# Mutating a minibinder against a GRAM domain-containing protein

The target is a GRAM domain-containing protein from Bacteroidota.

Target sequence: MLTPDEHIEIEDTTNLWRGIEAVGGKLYLTNKKLVFKPHKLNIQKGQINIHYNNITEIRKRKTAKVIDNGIQIKTHDGNEFNFVINEREKWIEKLNNKIK

Starting binder sequence: DDDLSLEKYRLERKERDIDDDGDPVLRIVVAAILEEDGEPIPARFTFRYNPETATIDGLKVDADRSLSEATSRLMAIALAIVFRNQ

Predicted complex (target, then binder):
Amino acid sequence: MLTPDEHIEIEDTTNLWRGIEAVGGKLYLTNKKLVFKPHKLNIQKGQINIHYNNITEIRKRKTAKVIDNGIQIKTHDGNEFNFVINEREKWIEKLNNKIK
Amino acid sequence: DDDLSLEKYRLERKERDIDDDGDPVLRIVVAAILEEDGEPIPARFTFRYNPETATIDGLKVDADRSLSEATSRLMAIALAIVFRNQ
Repeated sequence: MLTPDEHIEIEDTTNLWRGIEAVGGKLYLTNKKLVFKPHKLNIQKGQINIHYNNITEIRKRKTAKVIDNGIQIKTHDGNEFNFVINEREKWIEKLNNKIK
Repeated sequence: DDDLSLEKYRLERKERDIDDDGDPVLRIVVAAILEEDGEPIPARFTFRYNPETATIDGLKVDADRSLSEATSRLMAIALAIVFRNQ
């Protein structure tokens, strides 16, 4: 859900990996935050918002130990978010620019 | 399955299909080599991938080693994202 002065800069269809569960959805990079909207909202009871000022670490992560299409985002509250995504260097570059 | 990894993979088939709900999907077959403690394990992943929702169904893994459902799905999702635009 976007505010009137918020806009989407990039988006892609991704998977969020939470424990043993992989949830398909859309990942949005906005001017204010990172948003993951699960395809089936009633399973997740809403979208996940990660404000840039809450991010403490962004790193590359191998999916299945071999495939270079994962990123991990850590937040101040100790949460970790693992996404499987194309063009991860593009996402990492944009995210690093947002959290400066 | 923590010591099992996907060493090599090659797309064998990617075809457009329609699932039971009428949604366009990709029918994907991948030939792979898994690795466990240095031992190569041939495997074949067969599944349907919905590129709009990033979901898979009909996942079948043919290998001389059983894989947990979680491991199989993680590998299939990773492969689907590699090959969805090729």

Every structure and binding outcome here is a prediction drawn from a modeled interface, and none has been measured.

## 1. S5D, T53S and A78S

Our calculations indicate that S5D, T53S and A78S together favor complex formation with the target. All three positions keep their partners. Binder D5 lies against target K65, and loop residue S53 against target H39. On the binder's helix, S78 still rests on target T63 and I67 and keeps a backbone hydrogen bond to target N69.

A negative charge beside a lysine may help, and serine adds only a small hydroxyl at position 78, but no single mutation can take the credit. This mutant becomes the working design.

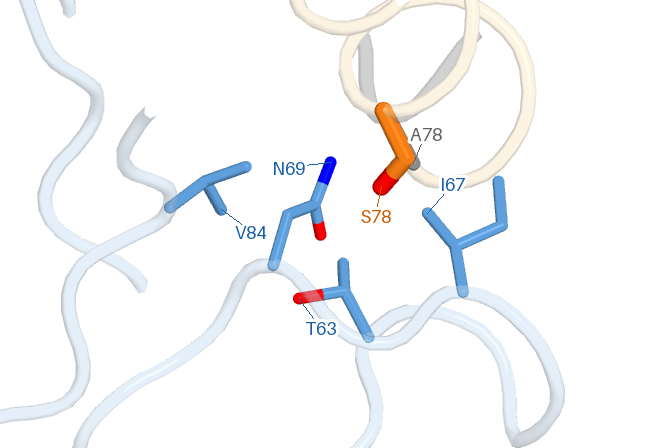
A78S is shown with target T63, I67, N69 and V84, with the old side chain in gray, the new one in orange and the target residues in blue. Dashes in these pictures mark polar contacts in a single prediction; the text counts only contacts that most of the models share.

## 2. L6R, P51L and I77Q

Per the model, binding after L6R, P51L and I77Q moves sharply downward relative to the working design. Beforehand, binder L6 leans on target V66, P51 grazes target T13, and I77 covers target N15. The mutant cannot be placed reliably, so its contacts are unknown. Swapping two nonpolar packing residues for charged or polar ones is a plausible cause, and the mutations are dropped.

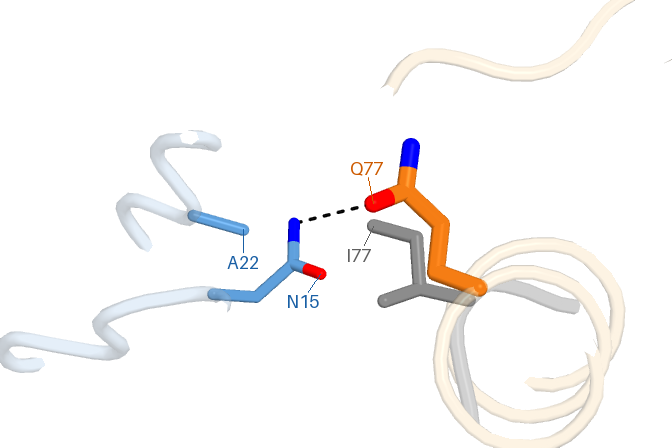
I77Q is shown beside target N15 and A22.

## 3. L79M and R84H

In this binder, L79M with R84H greatly reduces predicted binding. In the working design, L79 touches target I67, while R84 forms a salt bridge with target D12 and a hydrogen bond to the backbone of target T13. Histidine is shorter than arginine and mostly uncharged, so it probably cannot do the same job. No dependable pose is available to check this, and neither mutation is kept.

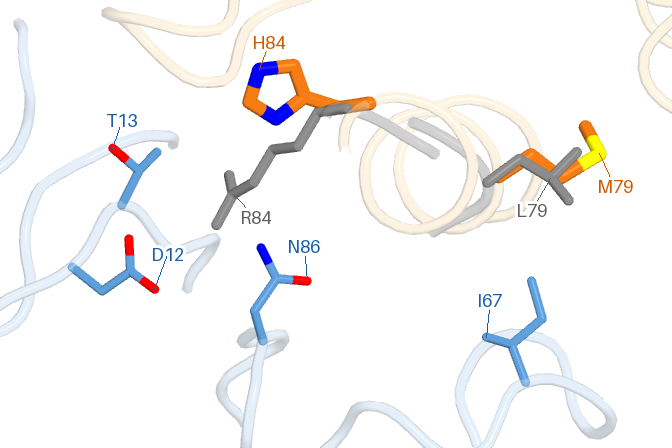
R84H and L79M appear with target D12, T13, I67 and N86.

## 4. E7W, L74I and R84S

The calculations indicate that E7W, L74I and R84S strongly disfavor complex formation. Binder E7 only brushes target V66, but L74 sits against target W17 and T63, where a β-branched isoleucine may fit differently. Serine at position 84 also lacks the charge to pair with target D12. The mutant's placement is uncertain, and the working design stands.

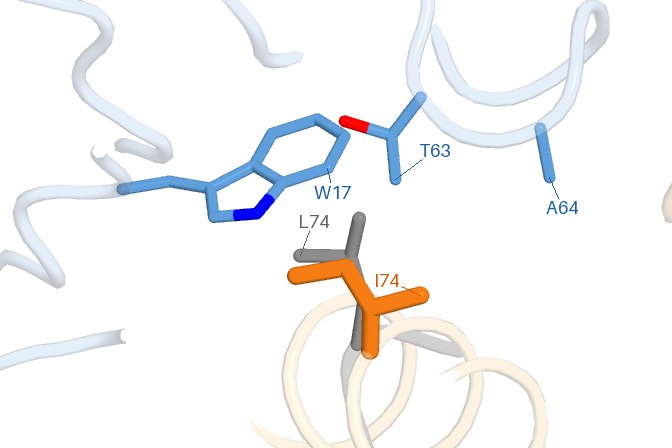
L74I is drawn with target W17, T63 and A64.

## 5. S53Q and I81Y

After S53Q and I81Y, modeled binding falls far below that of the working design. Both mutations enlarge a contacting residue: S53 meets target H39, and I81 lies on target V84 while making a backbone hydrogen bond to target N86. Tyrosine may be too bulky to let the helix sit this close, although the model gives no trustworthy complex to inspect. Both mutations are discarded.

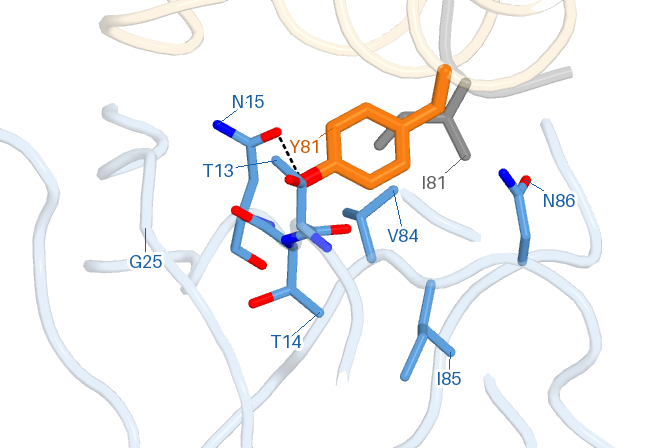
I81Y is shown among target residues including N15, V84, I85 and N86.

## 6. D5L, S53Y and I77T

Together, D5L, S53Y and I77T severely weaken predicted binding. They remove the negative charge beside target K65, put a large ring at the position facing target H39, and shrink the nonpolar surface over target N15. Any of these could matter, and the bound arrangement is no longer well defined. The working design is unchanged.

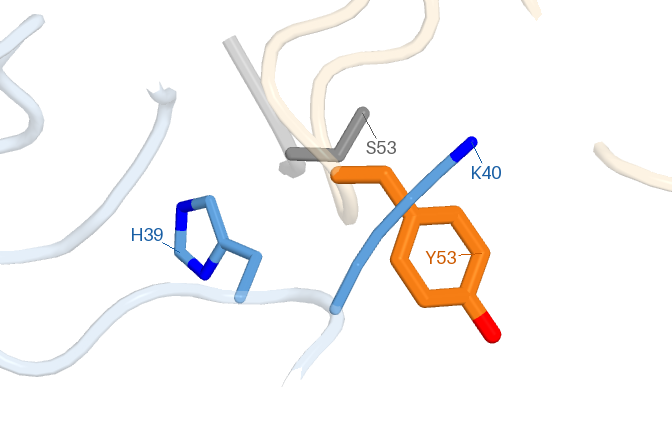
S53Y appears next to target H39 and K40.

## 7. L6W, I77S and R84D

By our calculations, L6W, I77S and R84D heavily disfavor the complex. No convincing pose emerges, so the reasoning rests on the old contacts. Tryptophan adds bulk near target V66, serine offers little to pack against target N15, and aspartate would face the like charge of target D12. That charge reversal is an obvious suspect, but it is not tested alone. None of the three is retained.

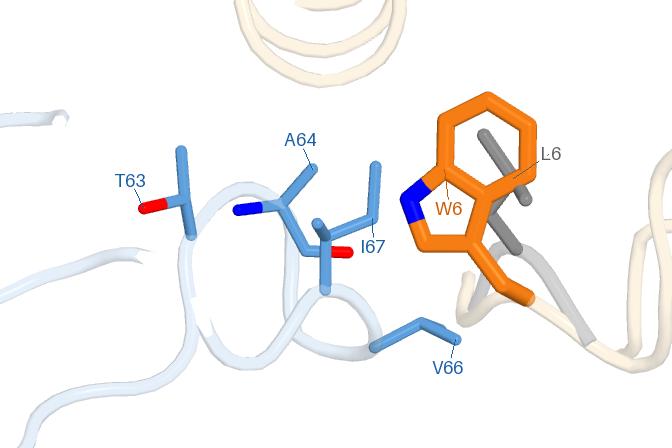
L6W is shown with target T63, A64, V66 and I67, with the mutant laid onto the working design's pose.

## 8. D2E and R73L

Per the model, D2E and R73L send binding steeply downward. Binder D2, in the N-terminal loop, makes a backbone hydrogen bond to target K65, and R73 has no lasting contact with the target. These contacts do not explain such a large loss, or why the mutant has no reliable placement. The pair is set aside.

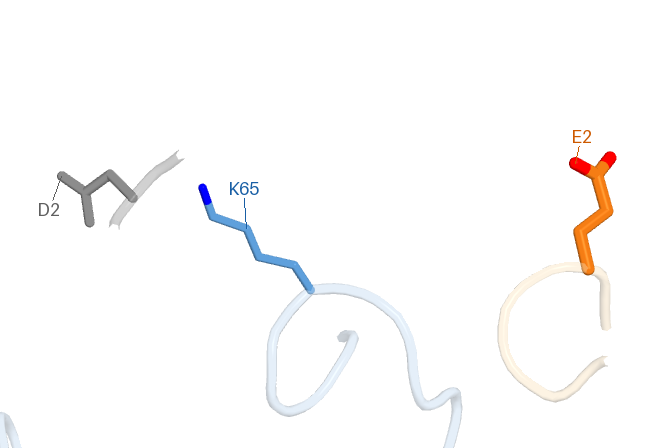
D2E is shown near target K65, with the mutant superimposed on the working design's pose.

## 9. L74R and R84Q

In this binder, L74R with R84Q is predicted to reduce binding greatly. Arginine brings a charge to the spot where leucine packs against target W17 and T63. Glutamine can donate hydrogen bonds but cannot replace the salt bridge to target D12. Either change could be costly, and the mutant's own contacts remain unresolved. The working design stays.

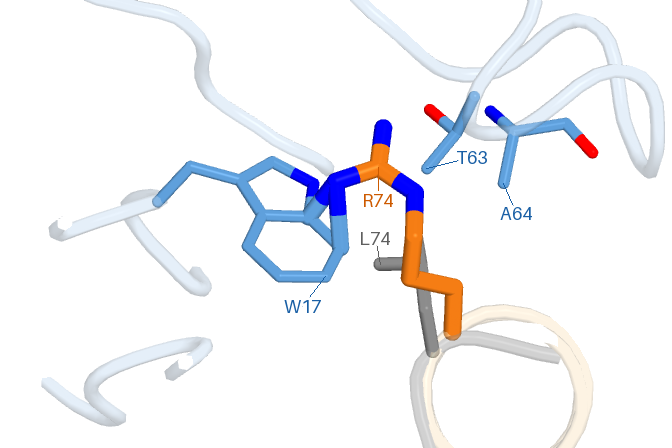
L74R is drawn beside target W17, T63 and A64.

## 10. L74M and V82Q

Our calculations indicate that L74M and V82Q strongly favor complex formation. Where L74 touches target W17 and T63, M74 touches W17 and I20. Methionine is nonpolar, unbranched and flexible, which may let it follow this surface more closely. Further along the helix, V82 only skims target I67, N69 and N86, whereas the longer Q82 settles against I67.

The interface also shifts around target K65. Binder D5 gains a hydrogen bond to its backbone, and binder T71 and M75 now pack against it. Meanwhile, binder L6 leaves target V66 and binder S78 leaves target T63. The two mutations share the credit, and both enter the working design.

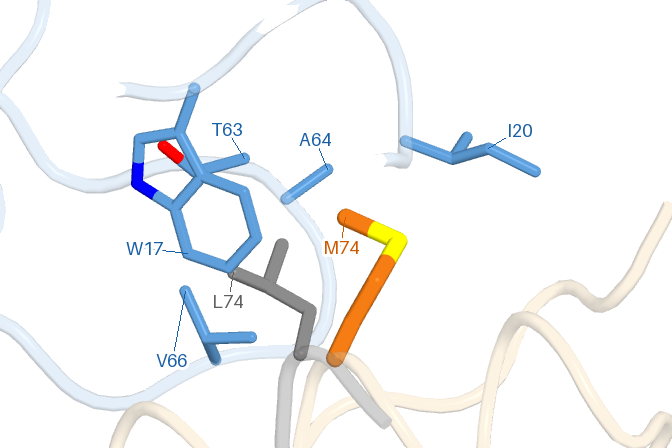
L74M is shown with target W17, I20, T63, A64 and V66.

## 11. L6M, E7R and R84A

With L6M, E7R and R84A, modeled binding moves far downward from the new working design. In that design, L6 makes a backbone-to-backbone hydrogen bond with target K65 and rests on target I67, while E7 has no regular partner. R84 pairs with target D12 and hydrogen bonds to target T13 and N86. An alanine side chain can do none of this, which may be why no credible pose is found. The mutant is dropped.

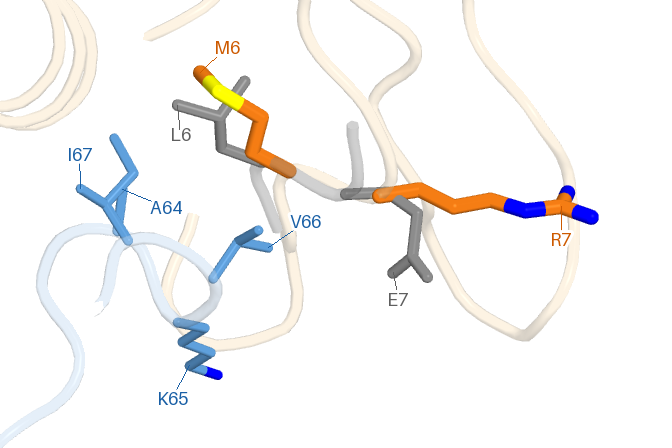
L6M and E7R appear with target A64, K65, V66 and I67.

## 12. S53I and I81Y

The pair S53I and I81Y cuts predicted binding drastically. In the working design, S53 contacts target H39, and I81 fits against target V84 and I85 with its backbone hydrogen bond to target N86. As in mutant 5, the complex becomes uncertain. The shared tyrosine suggests crowding at position 81, but both mutants also enlarge residue 53, so the effects cannot be separated. Neither mutation is adopted.

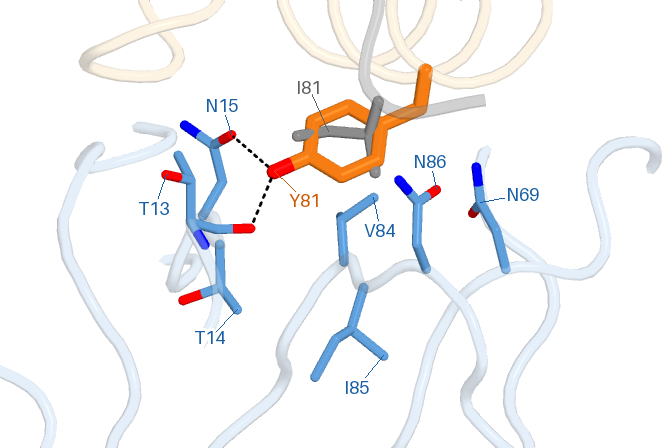
I81Y is drawn among target residues including N69, V84, I85 and N86.

## 13. L6M and E7R

The calculations find L6M with E7R roughly neutral toward complex formation. M6 makes its backbone hydrogen bond with target A64 instead of K65 and touches target V66 and I67, while R7 just reaches V66. Binder D5 trades its hydrogen bond to target K65 for packing and a salt bridge, and binder Y9 gains target V66. Binder T71 and M74 lose target K65 and I20, respectively.

These changes seem to cancel, and the working design is retained. This mutant differs from mutant 11 only in keeping R84, so R84A accounts for the large predicted loss there.

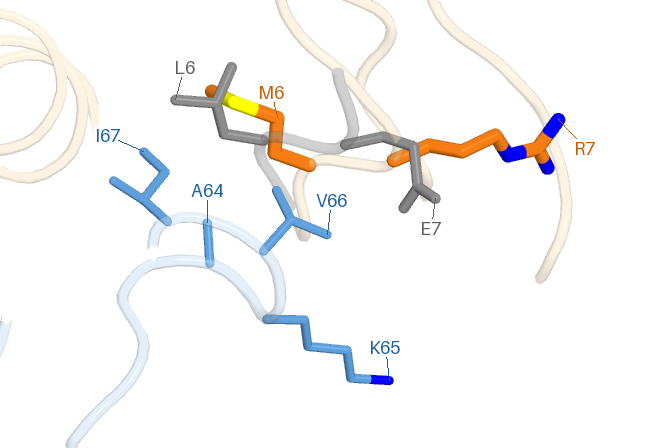
L6M and E7R are shown alongside target A64, K65, V66 and I67.

## 14. L6M, D64N and S72V

Per the model, binding after L6M, D64N and S72V moves downward. M6 gives up the leucine's contacts with target K65 and I67, and binder positions 64 and 72 have no steady partner before or after. Binder D5 and T71 lose their interactions with target K65, and M74 exchanges target I20 for T63. New packing of binder Y9 on target V66 and binder M75 on target A64 apparently does not compensate. The mutations are not kept.

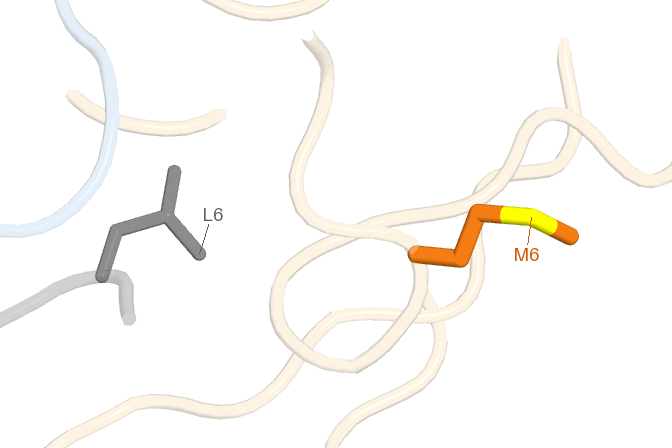
L6M is shown with the old binder laid onto the new pose, and no target residue is near enough to draw.

## 15. L6M and S66P

In this binder, L6M with S66P leaves predicted binding about the same. M6 again loses touch with target K65 and I67, and binder loop position 66 has no steady contact as serine or proline. The other shifts largely repeat those of mutant 14, except that M75 also gains target I67 and M74 does not gain target T63.

Such similar contacts do little to explain the different outcomes. The cost in mutant 14 may instead come from D64N or S72V acting within the binder. The working design remains in place.

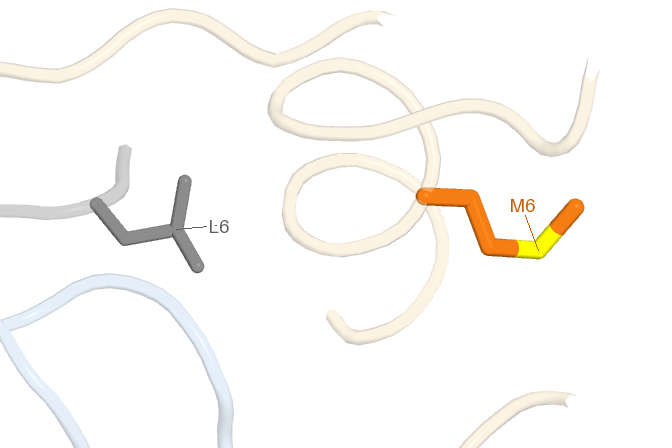
L6M is viewed with the old binder superimposed on the new pose, with no target residue within drawing range.

## 16. L6M and R84A

Our calculations indicate that L6M with R84A strongly disfavors complex formation. A84 loses the arginine's interactions with target D12, T13 and N86. M6 hydrogen bonds through its backbone to target A64 and touches target V66. Elsewhere, binder D5 and T71 lose their hold on target K65, Y9 moves from target I67 to V66, and M74 and S78 gain target T63.

Because L6M is tolerated in mutants 13 and 15, the missing arginine is the likely cause. This mutant is also discarded.

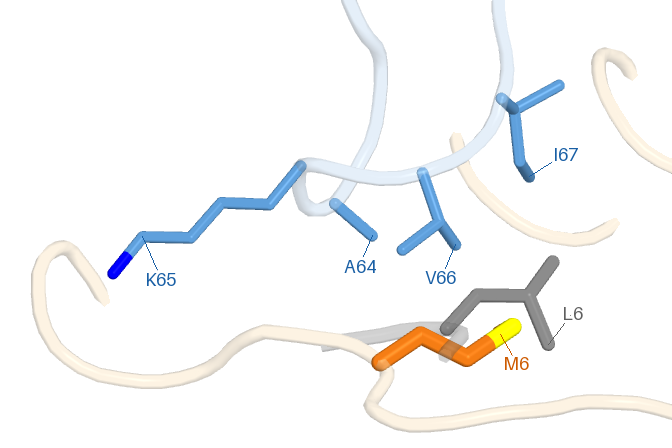
L6M appears with target A64, K65, V66 and I67.

## 17. D57S and F83L

After D57S and F83L, modeled binding drops below that of the working design. Neither strand position 57 nor helix position 83 consistently touches the target, before or after mutation, so the contacts offer no explanation. An effect on the binder's own fold is possible. Neither mutation is carried forward.

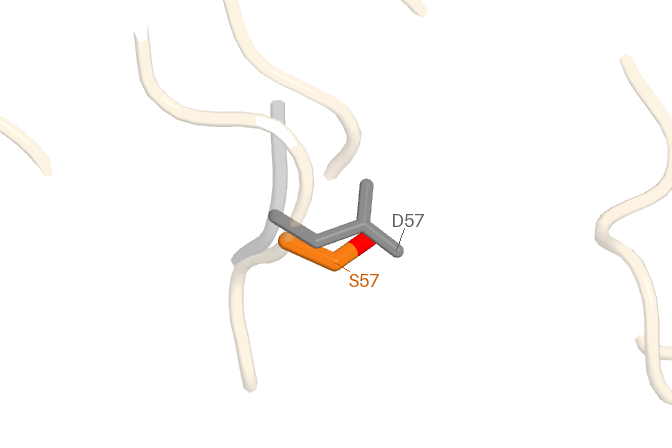
D57S is shown with no target residue close enough to draw.

## The final design and what the target wants

The best design is mutant 10, which carries S5D, T53S, L74M, A78S and V82Q. It is predicted to bind far better than the starting design, and its interface is modeled with confidence.

Final binder sequence: DDDLDLEKYRLERKERDIDDDGDPVLRIVVAAILEEDGEPIPARFTFRYNPESATIDGLKVDADRSLSEATSRMMAISLAIQFRNQ

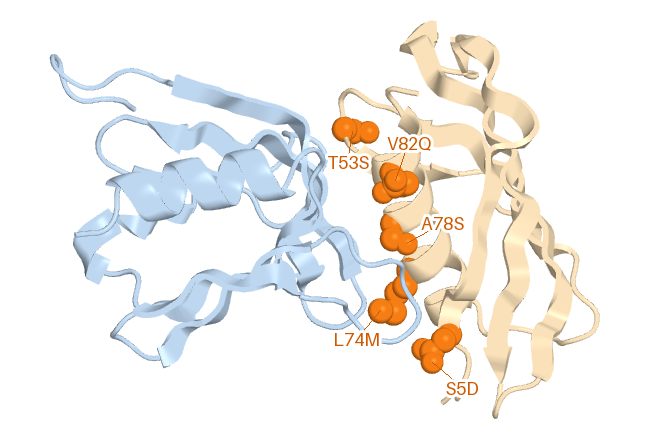
The whole final complex shows the target in pale blue and the binder in pale orange, with side chains that differ from the start as orange spheres.

The predictions favor a binder whose helix combines nonpolar packing with a charged anchor. The best-supported requirement is arginine at position 84, long enough to reach target D12, the T13 backbone and N86. Every mutant that replaces it fares far worse.

Along the helix, the favored set has flexible M74 against target W17 and I20, aliphatic I77 over target N15 and A22, and I81 against target V84 and I85. Small S78 sits by target V66 and N69, while L79 and Q82 meet target I67. Outside the helix, acidic D5 lies by target K65, L6 and Y9 cover target I67, and small S53 meets target H39. These preferences come from grouped mutations or unchanged residues, so they are less certain, and position 6 can accept methionine.

The predictions argue against losing R84 and, more tentatively, against polar residues at 77, isoleucine or arginine at 74, tyrosine at 81 and larger side chains at 53. They also favor caution away from the interface, where mutations can weaken modeled binding without directly touching the target.